# Reading a minibinder interface through its mutations

The target is a putative restriction endonuclease domain-containing protein from Spirochaetota.

Target sequence: MGSEYIPGTNPVKGKPHYTYKDYKTWGEDVRCELWYGEPVMMSPAPRRRHQKLLLELALQIKNFLQGKPYQVYLAPLDVFLPEADESLDECDLVVQPDLMVVCDQHKLIDEGIRGAPDFIIEILSPSTAMRDQSDKKLIYEAKGVREYWVANPDTLEVFRYVLKDGRYGLARPALLTDWRR

Starting binder sequence: QKIKLVDLDGEDDDNEDSEFIIARFIIIYNKLQQAKKRKAEGDEDAAEEIEELEEKMEKAKEKIDREWGQ

Predicted structure:
């Protein structure tokens, strides 16, 4: 299907490019991200192992940041990645990472996070397509996310990227051990 | 539930020059907890290791301020 119906979309026929102006009118039952104007459906509610791993990572990272003004957030929370001159309503790139660290408090707005978090973790789900993972990496690289992890909650493999001179290099693989799935 | 992060390429994960700030923190934290457990079990040599790891932890916290802070 080249054109799928997305609940809550603008009723104007033939409008293939959406922005936050459209996205914010969509009902709470619509669970998607917005990738350069294209709605991308999110997975169903996360499985227990996904939730458990996310919670433990968040606790350890928050403990590390204790006493600092740096904030840790978990999905669901909109992260807006507009171009420099775009208003929020014009933003066509809205993501919901599983875990985020935001060090610049000017990025914190009532609607969510405006601008690239410094650190992101995405925990894989059964519905994650290979292309979607590759596109996500490119988005975070282009928008300046300094450290990015892709974690598999079943194998406990973690692929880590760090931004150097505007680019991610090869993933640096790691394994989470002593974790009870 | 303890999380340990083990670099599969076998590189020195606690390298002070590492650009992986969060990964380095988790690795140092895990090593510190293991050293504290050994000290509580009677390993007196662990006390020096604890001091060294606490210094590395403080340096990691300073690095995040320097590189990610305003």
């Amino acid at each position: 299907m080249g054109s799928e119906y997305i609940p809550g979309t603008n009723p104007v026929k033939g409008k293939p490019h959406y922005t936050y102006k459209d996205y914010k009118t969509w009902g709470e039952d619509v669970r998607c991200e917005l990738w350069y104007g294209e709605p991308v459906m999110m997975s169903p509610a996360p499985r227990r192992r996904h939730q458990k791993l996310l919670l433990e990572l968040a606790l350890q990272i928050k403990n590390f940041l204790q006493g600092k003004p740096y904030q840790v957030y978990l999905a669901p929370l909109d992260v807006f990645l507009p171009e420099a001159d775009e208003s929020l309503d014009e933003c066509d790139l809205v993501v919901q990472p599983d875990l985020m660290v935001v060090c610049d408090q000017h990025k914190l707005i009532d609607e969510g996070i405006r601008g690239a978090p410094d650190f992101i973790i995405e925990i894989l789900s059964p519905s994650t397509a290979m292309r979607d993972q590759s596109d996500k990496k490119l988005i975070y690289e282009a928008k300046g996310v300094r450290e990015y992890w892709v974690a598999n909650p079943d194998t406990l493999e973690v692929f880590r990227y760090v931004l150097k001179d505007g680019r991610y290099g090869l993933a640096r693989p790691a394994l989470l051990t002593d974790w009870r799935r | 539930q303890k999380i340990k992060l083990v670099d599969l390429d076998g590189e020195d994960d606690d390298n002070e020059d590492s650009e992986f700030i969060i990964a380095r923190f988790i690795i140092i934290y895990n090593k510190l907890q293991q050293a504290k457990k050994r000290k509580a079990e009677g390993d007196e040599d662990a006390a020096e290791e604890i001091e060294e790891l606490e210094e590395k932890m403080e340096k990691a916290k300073e690095k995040i301020d320097r590189e990610w802070g305003q």

All structures and binding effects described here are predicted by computation, and none is measured.

## The binder's strand and the start of helix 1

Does the I3L variant retain less affinity for the target than the starting design?

Prediction: No, it retains about the same. On the binder's strand, either side chain rests against target E56, L57, L176 and W179, as might be expected of two equally sized hydrophobic residues. Leucine adds a backbone hydrogen bond to target Q60 without evident benefit. The starting design remains the incumbent, the best design so far and the base for the next variant.

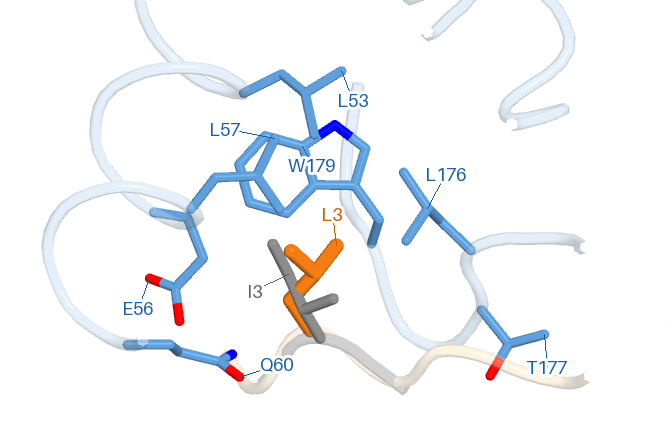
Binder I3L beside target E56, L57, Q60, L176 and W179, with the old side chain gray, the new one orange and target residues blue. In every panel, a dashed line is a polar contact in that particular model; the description keeps to bonds found in a majority of the models.

Which word fits the F20R variant's binding: stronger or weaker?

Prediction: Weaker, by a wide margin. Binder F20, in the loop just before helix 1, nestles among target E147, R160, Y161, V162 and R172. With arginine, the binder cannot be placed reliably. Trading a flat aromatic ring for a positive charge beside two target arginines probably costs packing and adds repulsion. F20 stays.

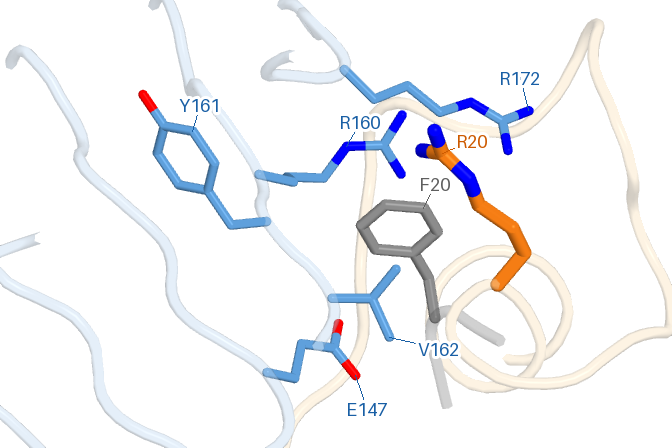
F20R laid onto the earlier design's pose, with target E147, R160, Y161, V162 and R172.

Can you tell whether A23I and K61R together make this a weaker binder?

Prediction: Yes, a weaker binder, and both are dropped. Binder A23, early in helix 1, lies against target W149 and R160 while its backbone hydrogen-bonds to E147. Binder K61, in helix 2, touches target F64 and K68. The variant yields no trustworthy complex. Isoleucine may crowd the alanine's space, but its effect cannot be separated from that of K61R.

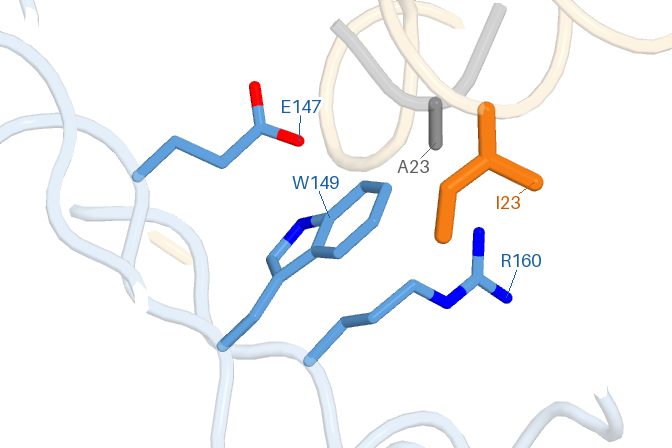
A23I overlaid on the earlier design's pose, with target E147, W149 and R160.

Would you expect I21H to help this binder engage the target?

Prediction: No, it should hinder engagement. Binder I21 opens helix 1 and meets the target only through a backbone hydrogen bond to E147. Histidine could in principle make that bond too, yet the binding mode becomes uncertain. The contacts do not explain the loss, and I21 is kept.

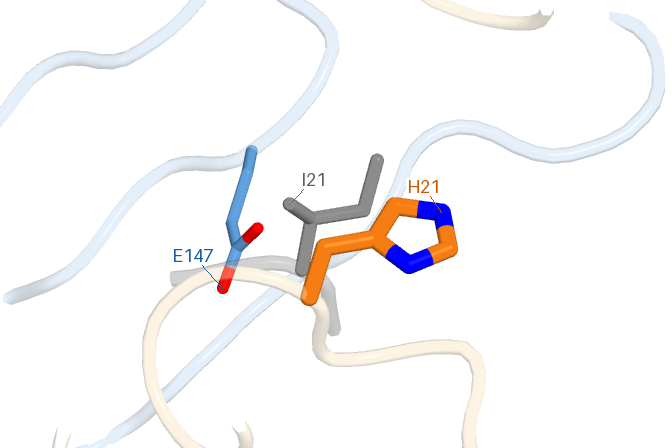
I21H next to target E147.

With A23K, would the binder hold the target more firmly?

Prediction: No, less firmly. Alanine's fit against target W149 and R160 gives way to an unresolved arrangement. Lysine brings positive charge near R160, and like isoleucine it is much larger than alanine, so limited room is a plausible common cause. A23 remains.

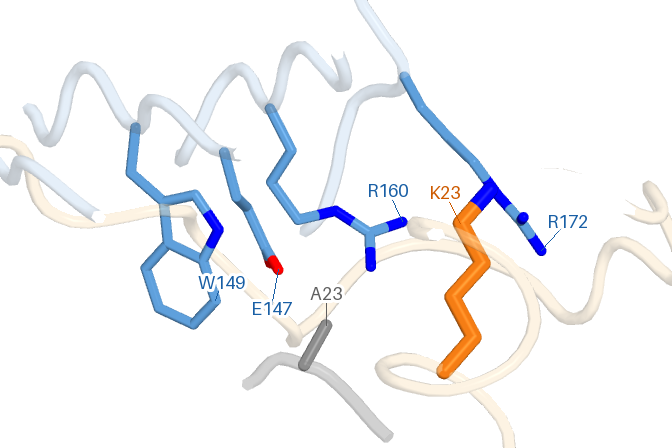
A23K laid onto the earlier design's pose, with target E147, W149, R160 and R172.

## The strand, the acidic loop and the helical face

Is the variant with D9E and F25L worse at binding than the incumbent?

Prediction: No, it is better, and both mutations carry forward. In the loop after the binder's strand, E9 keeps the contact with target P173 and adds a salt bridge to R172, presumably through its longer reach. In helix 1, L25 meets target F64 as phenylalanine does. Binder I26 now touches F64 too, and binder Y29 reaches target Q60 and N63. Binder E19 loses its salt bridge to target K164, and binder I22 its contact with W149. Neither mutation can be credited alone.

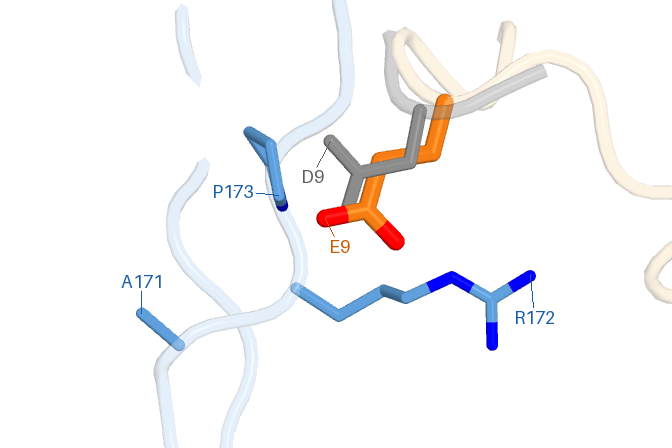
D9E with target A171, R172 and P173.

Does the variant with V6Y and L25V retain less affinity than the incumbent?

Prediction: Yes, far less, so neither is kept. Binder V6 pairs backbone to backbone with target L175, and binder L25 leans on target F64. No dependable complex emerges for the variant. Bulky tyrosine might disturb the strand pairing, or valine, shorter than leucine and less suited to helices, might serve F64 poorly.

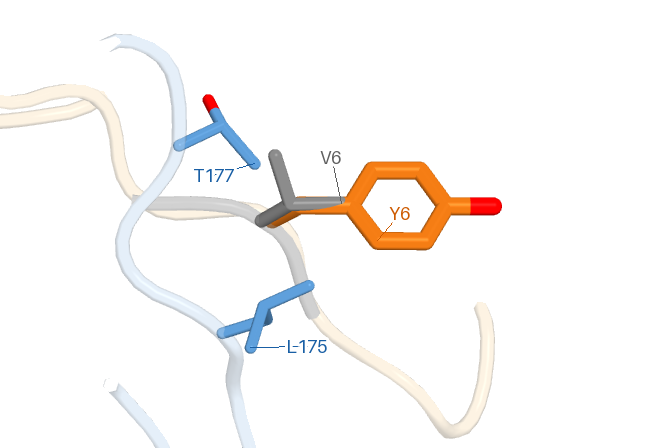
V6Y with target L175 and T177.

Pick the word for binding after L25F and K61I: stronger or weaker?

Prediction: Weaker, and the incumbent stands. Binder F25 still touches target F64, but binder I26 and Y29 no longer do. Binder I61 stays against target K68 but, lacking lysine's amine, forfeits a hydrogen bond to the F64 backbone. Binder I3 also loses its bond to target Q60. Salt bridges from binder E11 and E19 to target R172 and K164 apparently do not compensate.

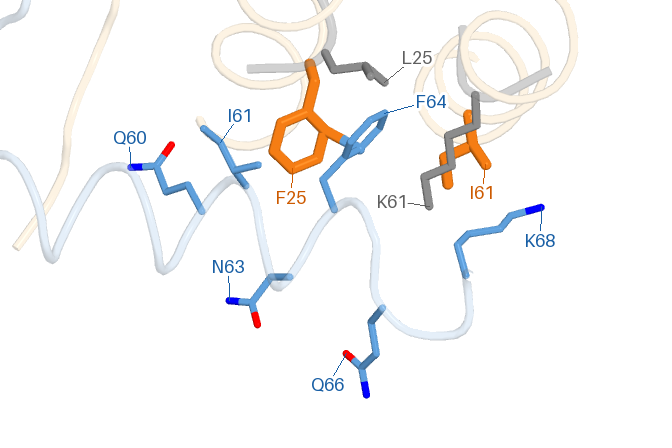
K61I and L25F with target Q60, N63, F64 and K68.

Could you say whether W68V weakens binding to the target?

Prediction: Yes, severely. Binder W68, late in helix 2, spreads across target C103, D118, F119 and R146. Valine probably covers too little of this broad patch, and the variant finds no convincing placement. W68 is retained.

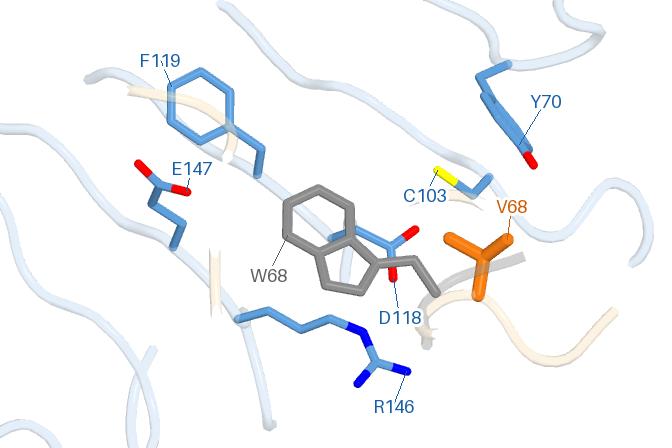
W68V overlaid on the earlier design's pose, with target C103, D118, F119 and R146.

Would you expect I3L to aid engagement in the present incumbent?

Prediction: Yes, it should help, and it is adopted. Binder L3 preserves the packing against target E56 and L176 and the backbone bond to Q60, and adds contact with W179. Binder E11 also gains a salt bridge to target R172. In the starting design isoleucine already reaches W179, which may be why the same mutation is neutral there.

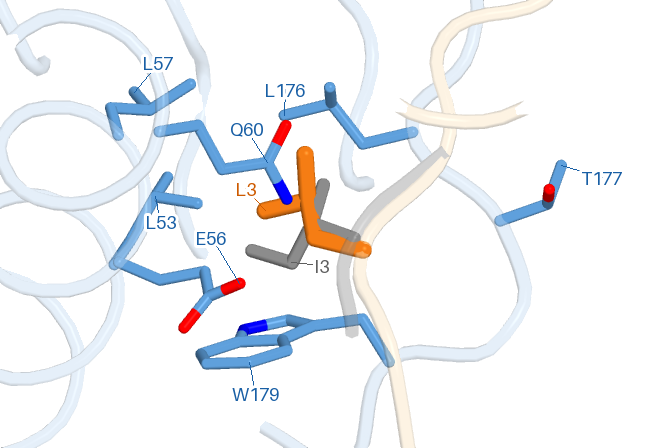
I3L with target E56, Q60, L176 and W179.

## Helix 1 and the loop leading into it

Given E19P and K37E, would the binder grip the target more firmly?

Prediction: Yes, more firmly, and both join the incumbent. Binder position 19 touches target V162 before and after, while position 37, in helix 1, makes no lasting target contact in either design. The contacts thus leave the gain unexplained. Proline may stiffen the loop beside binder F20, or the charge reversal may contribute.

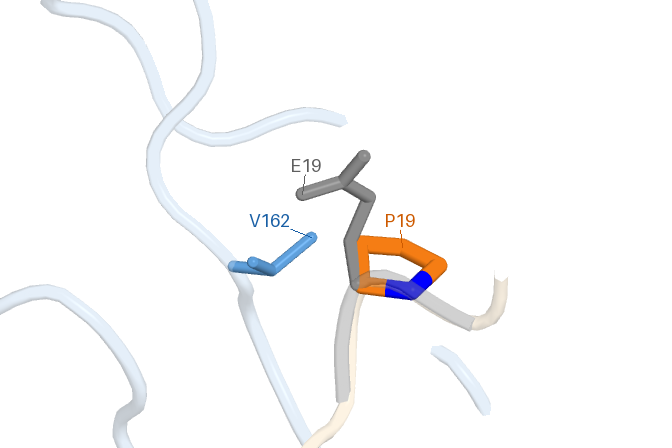
E19P beside target V162.

Is the F20I variant worse at binding than the incumbent?

Prediction: Yes, much worse, so F20 stays. Without the ring lying among target E147, R160, Y161, V162 and R172, the binder's position is again unclear. Isoleucine is uncharged, so this result and F20R together suggest that the site depends on the ring's size and flat shape.

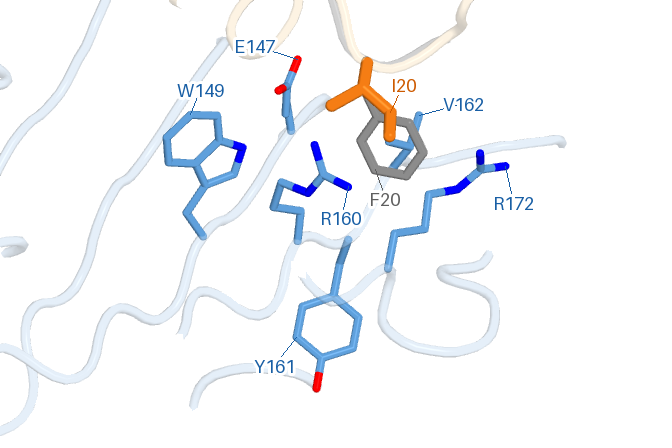
F20I with target E147, R160, Y161, V162 and R172.

Does the variant with I22M and L25I keep less affinity than the incumbent?

Prediction: No, about the same, and neither is adopted. Binder M22 reproduces isoleucine's contacts with target I61, F64, F119 and E147, including the backbone bond to E147. Binder I25 still meets target F64, which binder K61 now packs against as well. This largely nonpolar patch seems to accept similarly sized hydrophobic side chains.

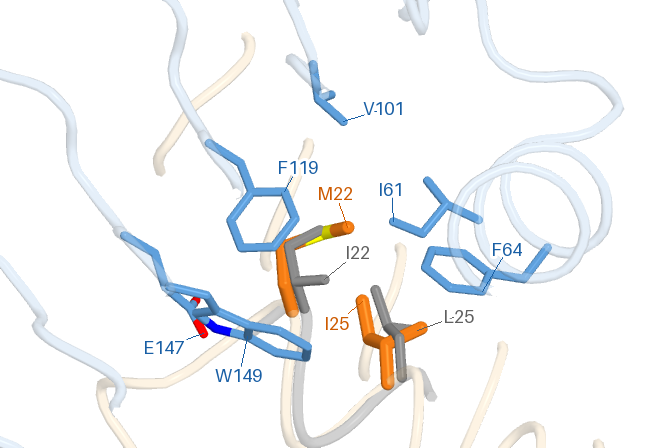
I22M and L25I with target I61, F64, F119 and E147.

## Hydrophobic contacts in and around the helices

Which describes binding with I64M: stronger or weaker?

Prediction: Stronger, and M64 carries forward. In binder helix 2, isoleucine touches only target Y70, whereas methionine also reaches L65, probably because it is longer and more flexible. Elsewhere, binder K2 takes over from L3 against target W179 and pairs with its backbone. L3 gains a backbone bond to target E56, and binder I22 leaves target F64. The benefit may therefore not be purely local.

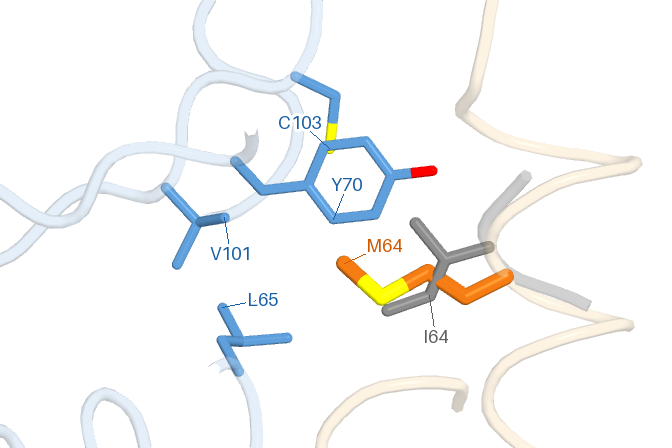
I64M with target L65, Y70, V101 and C103.

Can you tell if K4Q and I26L make the binder weaker?

Prediction: Not weaker, just about equivalent, so the incumbent is unchanged. Binder Q4 keeps the backbone pairing with target T177 and the contact with W179, exchanging a hydrogen bond to R181 for another to T177. Binder L26 stays on target F64 and W149 but swaps I61 for Q60. Binder I22 shifts from target I61 to F64, and binder L3 loses its E56 bond and L176 contact. The rearrangements appear to balance.

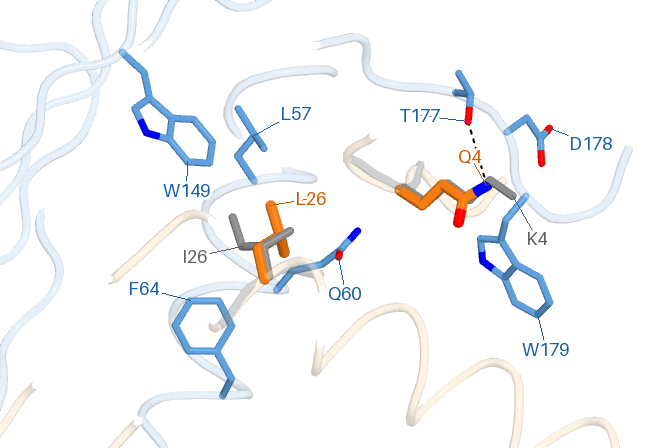
K4Q and I26L with target Q60, F64, W149, T177 and W179.

Would you expect F20K with M64L to help the binder engage?

Prediction: No, the pair should greatly hinder engagement, and both are rejected. The incumbent sets F20 against target R160 and R172 and M64 against target L65 and Y70, but the variant has no reliable binding mode. Losing the ring is the likely cause, given the other F20 variants, although leucine's share is unknown.

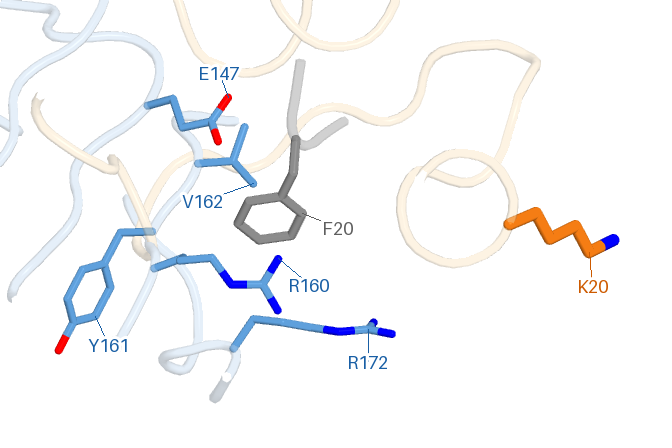
F20K laid onto the earlier design's pose, with target E147, R160, Y161, V162 and R172.

## The whole interface

The best design carries I3L, D9E, E19P, F25L, K37E and I64M, and is predicted to bind far better than the start.

Its sequence: QKLKLVDLEGEDDDNEDSPFIIARLIIIYNKLQQAKERKAEGDEDAAEEIEELEEKMEKAKEKMDREWGQ

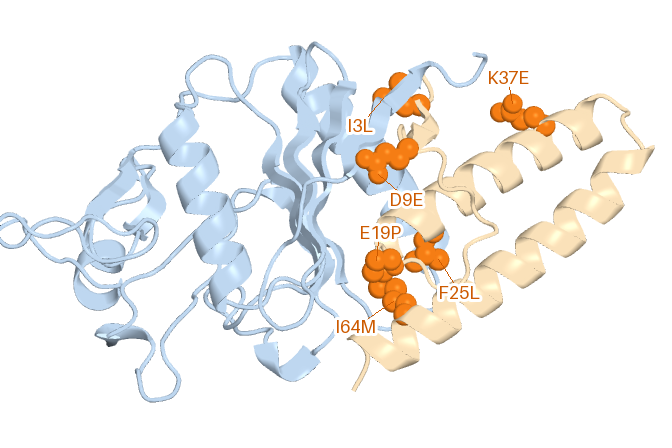
The final complex, with the target pale blue, the binder pale orange and side chains that differ from the start as orange spheres.

The predictions favor two aromatic anchors on the binder: F20 against target R160, Y161, V162 and R172, and W68 across target C103, D118, F119 and R146. They also favor a small residue at binder position 23, where the first turn of helix 1 offers its backbone to target E147, and a strand and adjoining loop that pair with the backbone of target P173, L175 and T177.

Around these, the preferred binder has medium-sized hydrophobic side chains at 22, 25 and 26 facing target I61, F64 and W149, leucine at 3, methionine at 64, and acidic residues at 7, 9 and 11 near target R172. E9, P19, L25 and E37 are supported only as members of pairs. The predictions argue against charged or aliphatic replacements for F20, a small residue at 68, bulk at 23 and histidine at 21. V6Y, L25V and replacements for K61 also warrant caution, though none is tested alone.